The binder covered a surface of ADP-ribosylation factor that runs from a group of strands, across a loop rich in hydrophobic side chains, to a neighbouring helix. The starting design was a helical minibinder of 94 residues. All structures and binding effects described here were computed, not measured.

Target sequence: MGGFQSVFKRLFSKKEMRILMVGLDAAGKTTILYKLKLGEIVTTIPTIGFNVETVEYKNINFTVWDVGGQDKIRPLWRHYFQNTQGLIFVVDSNDRDRAAEARDELHRMLNEDELRDAVLLIFANKQDLPNAMSAADITDKLGLHSLRQRNWYIQATCATSGEGLYEGLDWLSNQLAKKG

Starting binder: SPTLAEQYKESLEQMKEEEPGNKNIDKLVEIGLKAIDKIEKAKSKKEMYKIVRQFEKDVKKFADKLNEDDRELVKLYASVIIVHMKNIVFELSQ

Predicted structure:
């Protein structure tokens, strides 16, 4: 009953699975990570607005960090992207003001060679808010249809309730299981 | 195929190329490579985490002597190295 461990069951027979969860600050990434109840969340050294949280469950490694902001952080992207099989991009569906920033960061990340083969899951989060953009609106705002060579899926979520998380993670797990 | 530790050591060497001529990054990478070697030789998960904590302490002592800009850059690269080290510990503890 507690967490979402069962959605990853198909991956346990595979070699190590590294899933990176990213997005602008305040998109709800930490809330999602806690909601999954996979284990102890470990925060790396707090630095200049750059926090990394990890949780390890069986052969699966989740790493969470904010993408936007500082020019000095972008050289570090490839080092975090190494050995990433799945990328979860979390977007605040109610934050129209930052939708273009989220789009730019997403496409910039997807141009990195280290993510070339990563499966992409978009969580259109905060769908419980009355003025939230729909998943279809987010698809357009993020330019997802232009990703013709990328395996991607978008899922509306409310991280605080957990709604949508299973469906999105089930899709991701199925895609990761097929890659091997 | 290369082990995770081997892949991450190459990642650390690439950091020097990203910051060419930066002696602070060179020193940070040297400290990190030695810590990874110690982790590979460690006999328990507890010992491995002690090595990670010692690396954090060594980096803080080193970085605290630097001006603000240099300290910030060192801490940014160190955060990557710490995540790499923890991932190595995770792999070796399976």
């Amino acid at each position: 009953m507690g967490g979402f461990q069962s959605v990853f069951k198909r991956l346990f027979s595979k070699k190590e699975m590294r899933i990176l969860m990213v997005g602008l600050d305040a998109a709800g990434k930490t809330t999602i990570l806690y909601k999954l109840k996979l284990g102890e969340i470990v925060t790396t050294i707090p630095t200049i607005g750059f926090n990394v949280e990890t949780v390890e469950y069986k052969n699966i490694n989740f790493t969470v960090w904010d993408v936007g902001g500082q020019d000095k952080i972008r050289p570090l992207w490839r080092h975090y992207f190494q050995n990433t099989q799945g990328l979860i991009f979390v977007v605040d569906s109610n934050d129209r003001d930052r939708a273009a920033e989220a789009r730019d960061e997403l496409h910039r990340m997807l141009n990195e060679d280290e993510l070339r083969d990563a499966v992409l899951l978009i969580f259109a989060n905060k769908q419980d808010l009355p003025n939230a953009m729909s998943a279809a609106d987010i698809t357009d705002k993020l330019g997802l249809h232009s990703l013709r060579q990328r395996n991607w899926y978008i899922q509306a979520t409310c991280a605080t309730s957990g709604e949508g998380l299973y469906e999105g993670l089930d899709w991701l797990s199925n895609q990761l299981a097929k890659k091997g | 195929s290369p082990t995770l530790a081997e892949q991450y050591k190459e990642s650390l060497e690439q950091m020097k190329e990203e910051e060419p001529g930066n002696k602070n990054i060179d020193k940070l990478v040297e400290i990190g490579l030695k810590a990874i070697d110690k982790i590979e030789k460690a006999k328990s998960k507890k010992e491995m985490y002690k090595i990670v904590r010692q690396f954090e302490k060594d980096v803080k002592k080193f970085a605290d002597k630097l001006n603000e800009d240099d300290r910030e850059l060192v801490k940014l690269y160190a955060s990557v190295i710490i995540v790499h080290m923890k991932n190595i510990v995770f792999e070796l503890s399976q």

## Mutant 1: positions 11 and 83

The substitutions were serine 11 to asparagine and valine 83 to leucine. Ser11 had hydrogen-bonded to target His79, while Val83 rested against target Val52 and Tyr80. The mutant was predicted to bind about as well as the starting design, which remained the running best. Asn11 still touched target His79 and bonded to Gln82, and Leu83 kept target Tyr80, perhaps preserving enough of the fit.

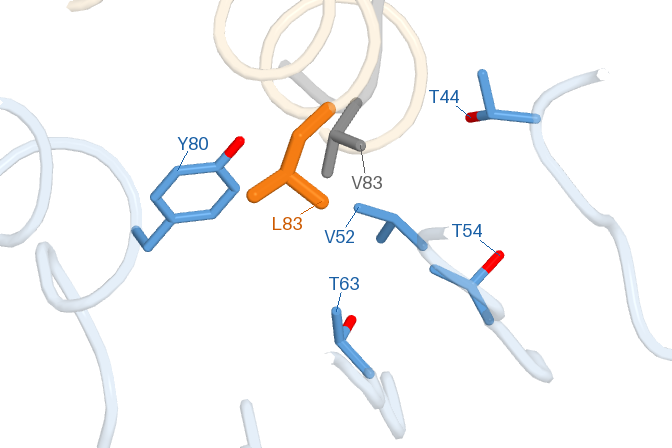
Valine 83 (gray) to leucine (orange), with target Val52, Thr63 and Tyr80 in blue. These views use one predicted model apiece and draw its polar contacts as dashes; the description keeps to bonds found in a majority of the models.

## Mutant 2: positions 11 and 90

Serine 11 to isoleucine came with phenylalanine 90 to glutamate, replacing the hydroxyl at target His79 and a ring against target Glu56 and Asn59. Following these substitutions, the binder was expected to bind far less tightly. No reliable complex emerged, though repulsion from target Glu56 may have contributed.

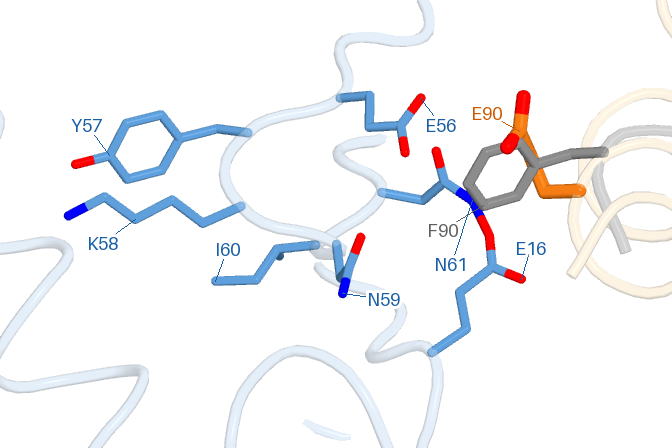
Phenylalanine 90 to glutamate, with target Glu16, Glu56 and Asn59.

## Mutant 3: positions 77, 80 and 87

This mutant combined tyrosine 77 to leucine, valine 80 to aspartate and asparagine 87 to tryptophan. On the target, the tyrosine had touched Leu76, the valine Leu76, His79 and Tyr80, and the asparagine Arg18 and Asn61. The predicted advantage went to the running best. The binder could not be placed with confidence; burying Asp80's charge was one plausible cost.

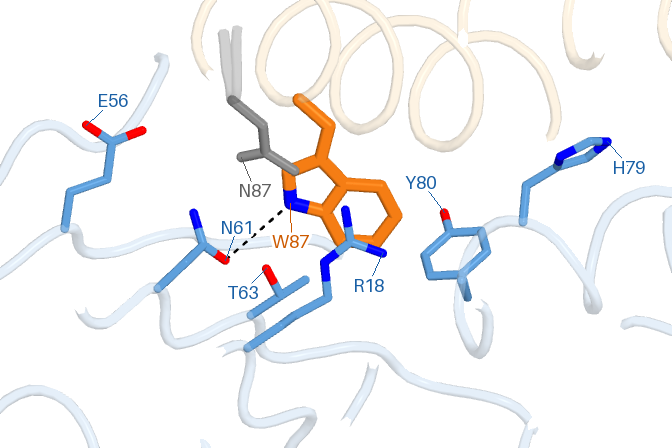
Asparagine 87 to tryptophan, with target Arg18 and Asn61.

## Mutant 4: positions 8 and 18

Tyrosine 8 to threonine accompanied glutamate 18 to tryptophan. Tyr8 had grazed target Arg18, Gln82 and Asn83, and Glu18 had hydrogen-bonded to target His79. In the modelling, the mutant seemed to bind far less strongly. Its placement was too uncertain for contacts to explain why.

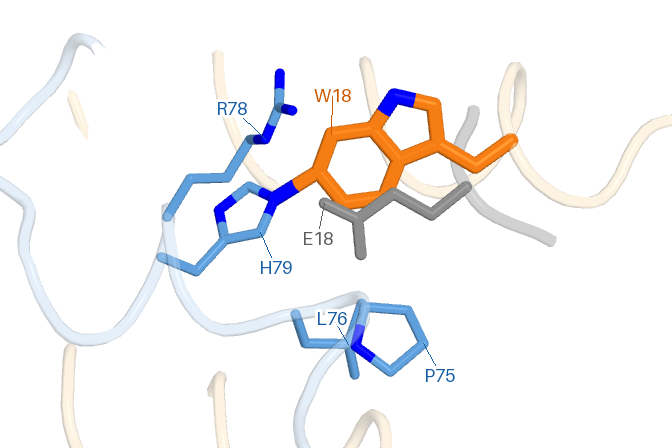
Glutamate 18 to tryptophan, with target Arg78 and His79.

## Mutant 5: positions 56, 60 and 91

The binder's substitutions were glutamate 56 to methionine, lysine 60 to leucine and glutamate 91 to aspartate. The glutamates had touched target Ile45 and Glu16 respectively; the lysine had no steady partner. Computed binding was far stronger, and this became the running best. Met56 lay against target Ile45 and Pro46, Leu60 reached target Ile48, and Asp91 added a backbone hydrogen bond to target Glu16 despite their like charges. Covering the hydrophobic loop probably helped, although no substitution was tested alone.

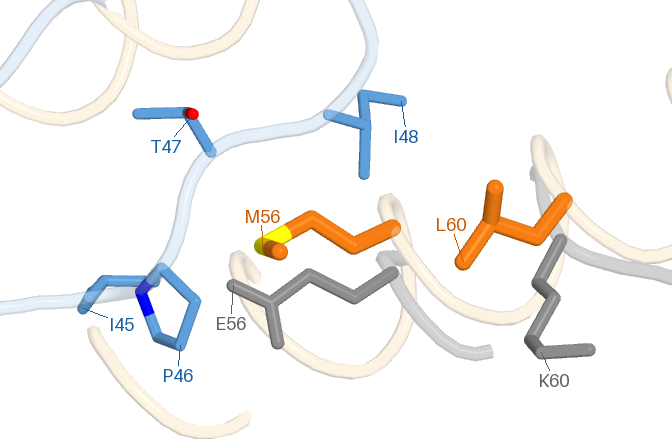
Glutamate 56 to methionine and lysine 60 to leucine, with target Ile45, Pro46 and Ile48.

## Mutant 6: positions 8, 18 and 83

Tyrosine 8 to glutamate and glutamate 18 to arginine joined valine 83 to leucine. Tyr8 and Val83 had sat as before, while Glu18 now also formed a salt bridge with target Arg78. Compared with the running best, the mutant showed a large loss of predicted affinity. Binder Arg18 bonded to the backbone of target Pro75 but lay near Arg78, suggesting that repulsion had replaced attraction.

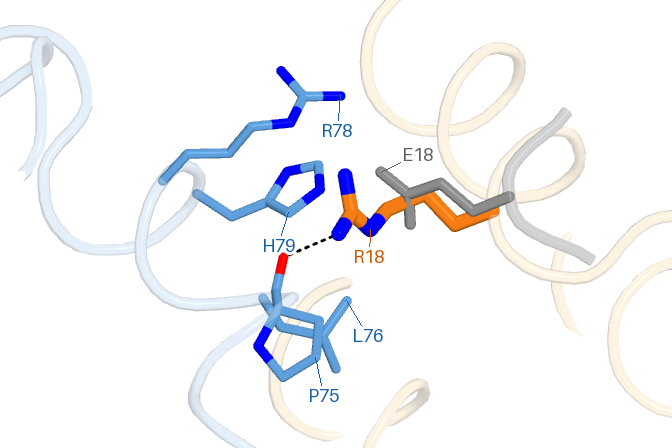
Glutamate 18 to arginine, with target Pro75, Arg78 and His79.

## Mutant 7: positions 11 and 87

Serine 11 to tyrosine and asparagine 87 to methionine replaced hydrogen-bond partners of target His79 and Asn61. The mutant was predicted to bind less avidly than the running best. Tyr11 bonded to target Gln82 instead, and Met87 merely leaned on target Glu16 and Asn61. Losing the original bonds may have mattered.

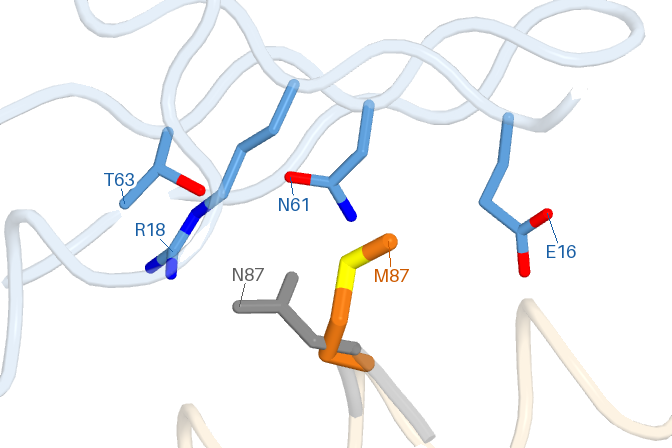
Asparagine 87 to methionine, with target Glu16, Arg18 and Asn61.

## Mutant 8: positions 72 and 77

Glutamate 72 to tyrosine was paired with tyrosine 77 to valine. Glu72 had made a salt bridge with target Lys72, and Tyr77 had touched target Leu76. After these changes, the binder was expected to hold far less tightly. Tyr72 met target Phe50 and Lys72, and Val77 kept target Leu76. The missing charge pair was a possible cause, as were contacts lost at binder Val80 and Val83.

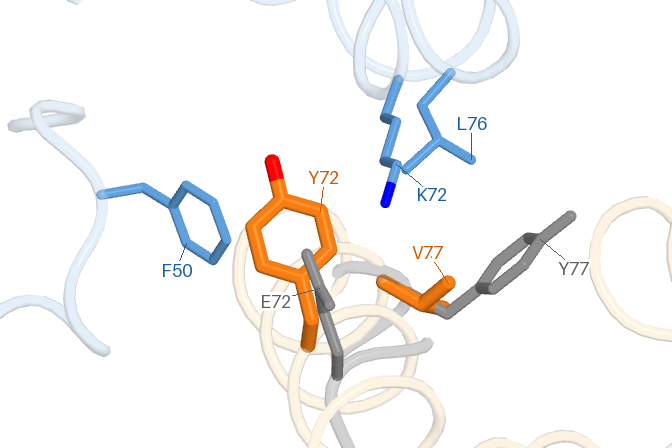
Glutamate 72 to tyrosine and tyrosine 77 to valine, with target Phe50, Lys72 and Leu76.

## Mutant 9: positions 76, 79 and 83

The binder's fourth helix received leucine 76 to aspartate, serine 79 to tryptophan and valine 83 to tyrosine. The leucine had skimmed the patch around target Phe50, the serine had bonded to target Tyr80, and the valine had touched target Val52 and Tyr80. The computed advantage lay heavily with the running best. Trp79 met target Thr47, Ile48 and Phe50, and Tyr83 reached target Thr63, but binder Tyr49 and Leu60 lost the hydrophobic loop, which suggested crowding.

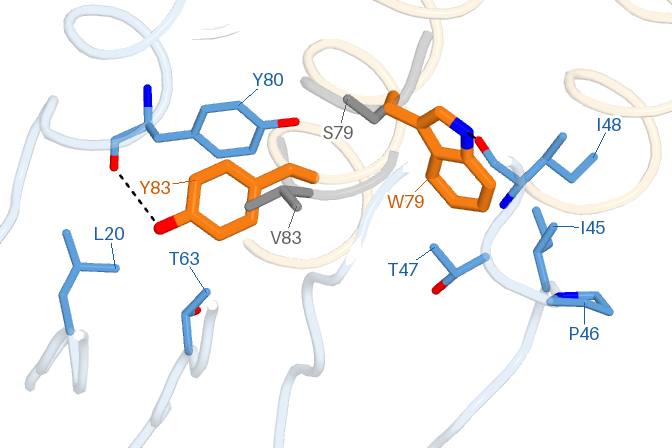
Serine 79 to tryptophan and valine 83 to tyrosine, with target Ile48, Thr63 and Tyr80.

## Mutant 10: positions 11 and 90

Serine 11 to tyrosine, at target His79, returned with phenylalanine 90 to tyrosine. Phe90 had nestled among target Glu16, Glu56, Asn59, Ile60 and Asn61. The modelled mutant appeared to bind far less strongly. Tyr11 again switched to target Gln82, while Tyr90 hydrogen-bonded to the target backbone from Lys58 to Ile60. Those bonds may not have repaid the cost of stripping water from its hydroxyl.

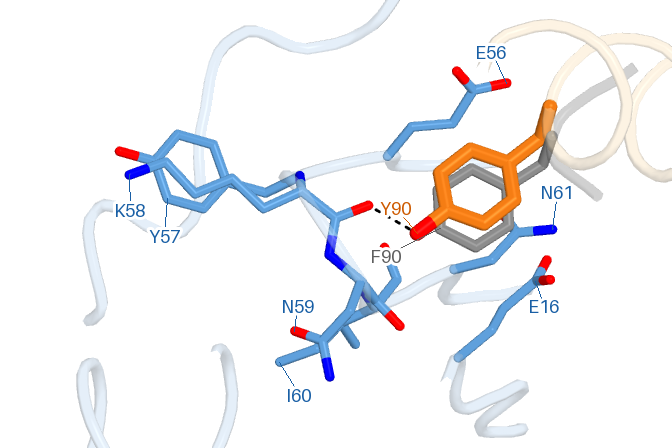
Phenylalanine 90 to tyrosine, with target Lys58, Asn59 and Ile60.

## Mutant 11: positions 7 and 79

Glutamine 7 to asparagine and serine 79 to glycine replaced hydrogen-bond partners of target Asn83 and Tyr80. Predicted binding was stronger, and this became the running best. Asn7 kept its bond, whereas Gly79 only brushed target Thr47, Ile48 and Tyr80. Glycine may have let the helix settle closer, but the contacts gave no clear explanation, and either substitution could have been responsible.

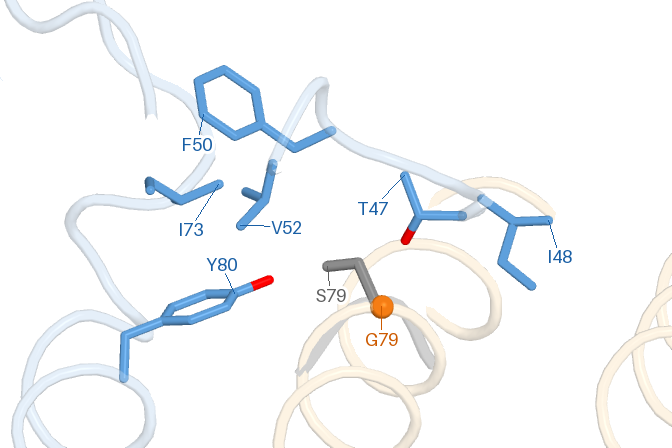
Serine 79 to glycine, with target Thr47, Ile48 and Tyr80.

## Mutant 12: positions 56 and 80

Methionine 56 to serine came with valine 80 to phenylalanine. Met56 had covered target Pro46 and Thr47, and Val80 target Leu76, His79 and Tyr80. Relative to the running best, computed affinity fell sharply. Ser56 scarcely reached the loop, while Phe80 gained target Phe50 and Ile73 but left His79. Both lost coverage and excess bulk could have hurt.

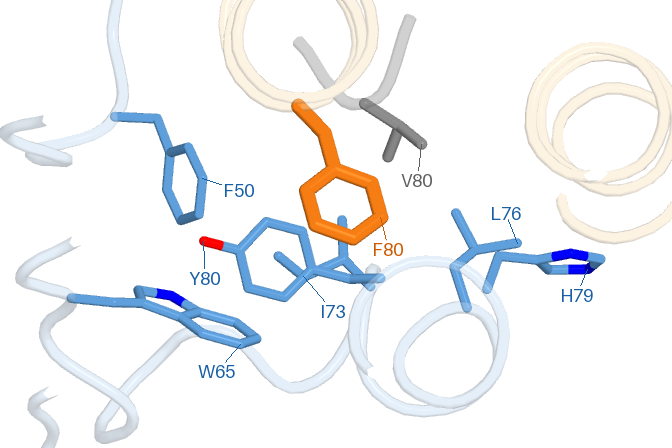
Valine 80 to phenylalanine, with target Phe50, Ile73 and Tyr80.

## Mutant 13: positions 15, 78 and 90

This mutant carried methionine 15 to glutamine, alanine 78 to valine and phenylalanine 90 to serine. The originals had touched target His79, Ile48 and the pocket around Asn61, respectively. It was predicted to bind far less avidly. Val78 met target Phe50, Gln15 bonded to target Arg78 and His79, and Ser90 to target Glu56 and Asn61. These polar bonds apparently could not replace nonpolar packing, and binder Glu18 also lost target His79.

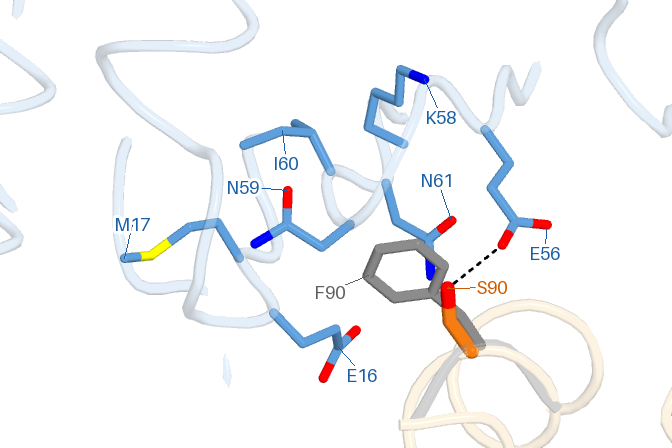
Phenylalanine 90 to serine, with target Glu16, Glu56 and Asn61.

## Mutant 14: positions 77 and 90

Tyrosine 77 to aspartate and phenylalanine 90 to aspartate replaced the rings at target Leu76 and in that same pocket. With both changes, the binder was expected to bind far less tightly. It shifted on the target, with Asp77 forming a salt bridge to target Arg74 and Asp90 hardly reaching target Asn61. The rings had probably helped hold it in register.

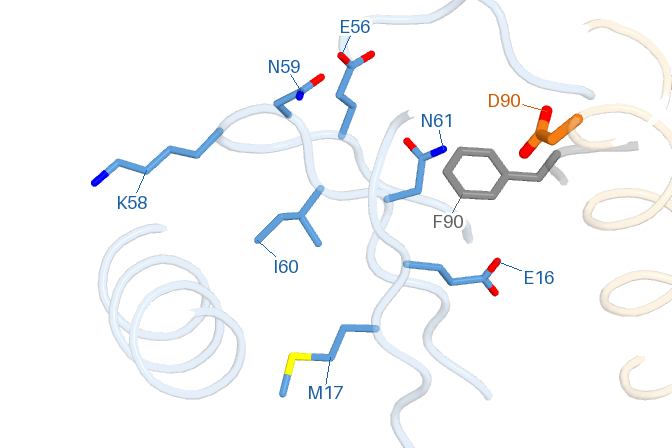
Phenylalanine 90 to aspartate, with target Glu16, Glu56 and Asn61.

## Mutant 15: positions 86 and 90

Lysine 86 to methionine accompanied phenylalanine 90 to glutamate. Lys86 had touched target Thr54 and bonded to the backbone of Ile45, while Phe90 filled its pocket. The predicted advantage went to the running best. Met86 kept the packing but lost that bond, and Glu90 sat close to target Glu56, where repulsion was likely.

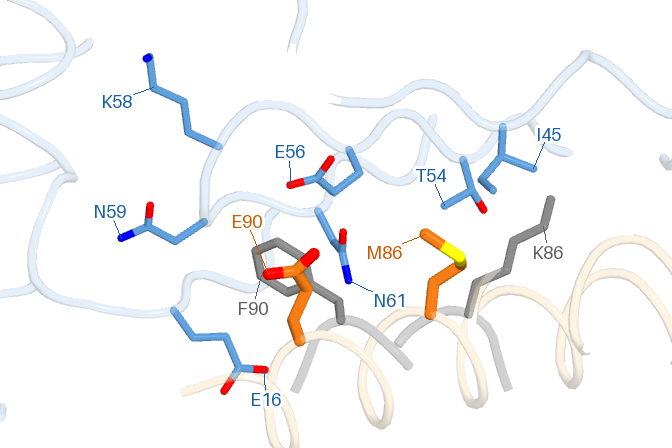
Lysine 86 to methionine and phenylalanine 90 to glutamate, with target Ile45, Thr54 and Glu56.

## The overall best

Mutant 11 was the overall best, predicted to bind far better than the start. It carried Met56, Leu60 and Asp91 from mutant 5, plus Asn7 and Gly79.

Final binder: SPTLAENYKESLEQMKEEEPGNKNIDKLVEIGLKAIDKIEKAKSKKEMYKIVRQFMKDVLKFADKLNEDDRELVKLYAGVIIVHMKNIVFDLSQ

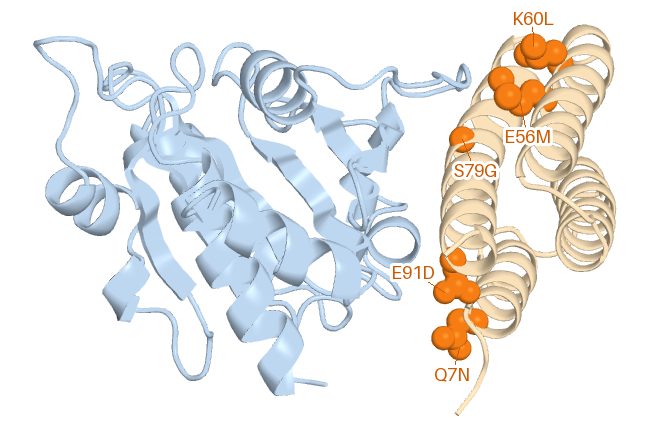
The final complex, with the target pale blue, the binder pale orange and side chains that differ from the start as orange spheres.

## What this target wants

Because substitutions came in groups, preferences at single positions remained inferences. The predictions favored nonpolar side chains at binder positions 56 and 60, over the target's Ile45 to Ile48 loop. Along the binder's fourth helix, they favored tyrosine at 77, a tiny residue at 79, valine at 80, a modest aliphatic residue at 83 and phenylalanine at 90. Around this core, they favored matched polar partners: binder Ser11, Glu18, Glu72 and Asn87 facing target His79, Arg78, Lys72 and Asn61, respectively.

They disfavored designs with large rings at binder positions 11, 79, 80 or 83, a positive charge at 18, or an acid or hydroxyl at 90. Extra hydrogen bonds did not rescue mutants that gave up this packing or charge pairing.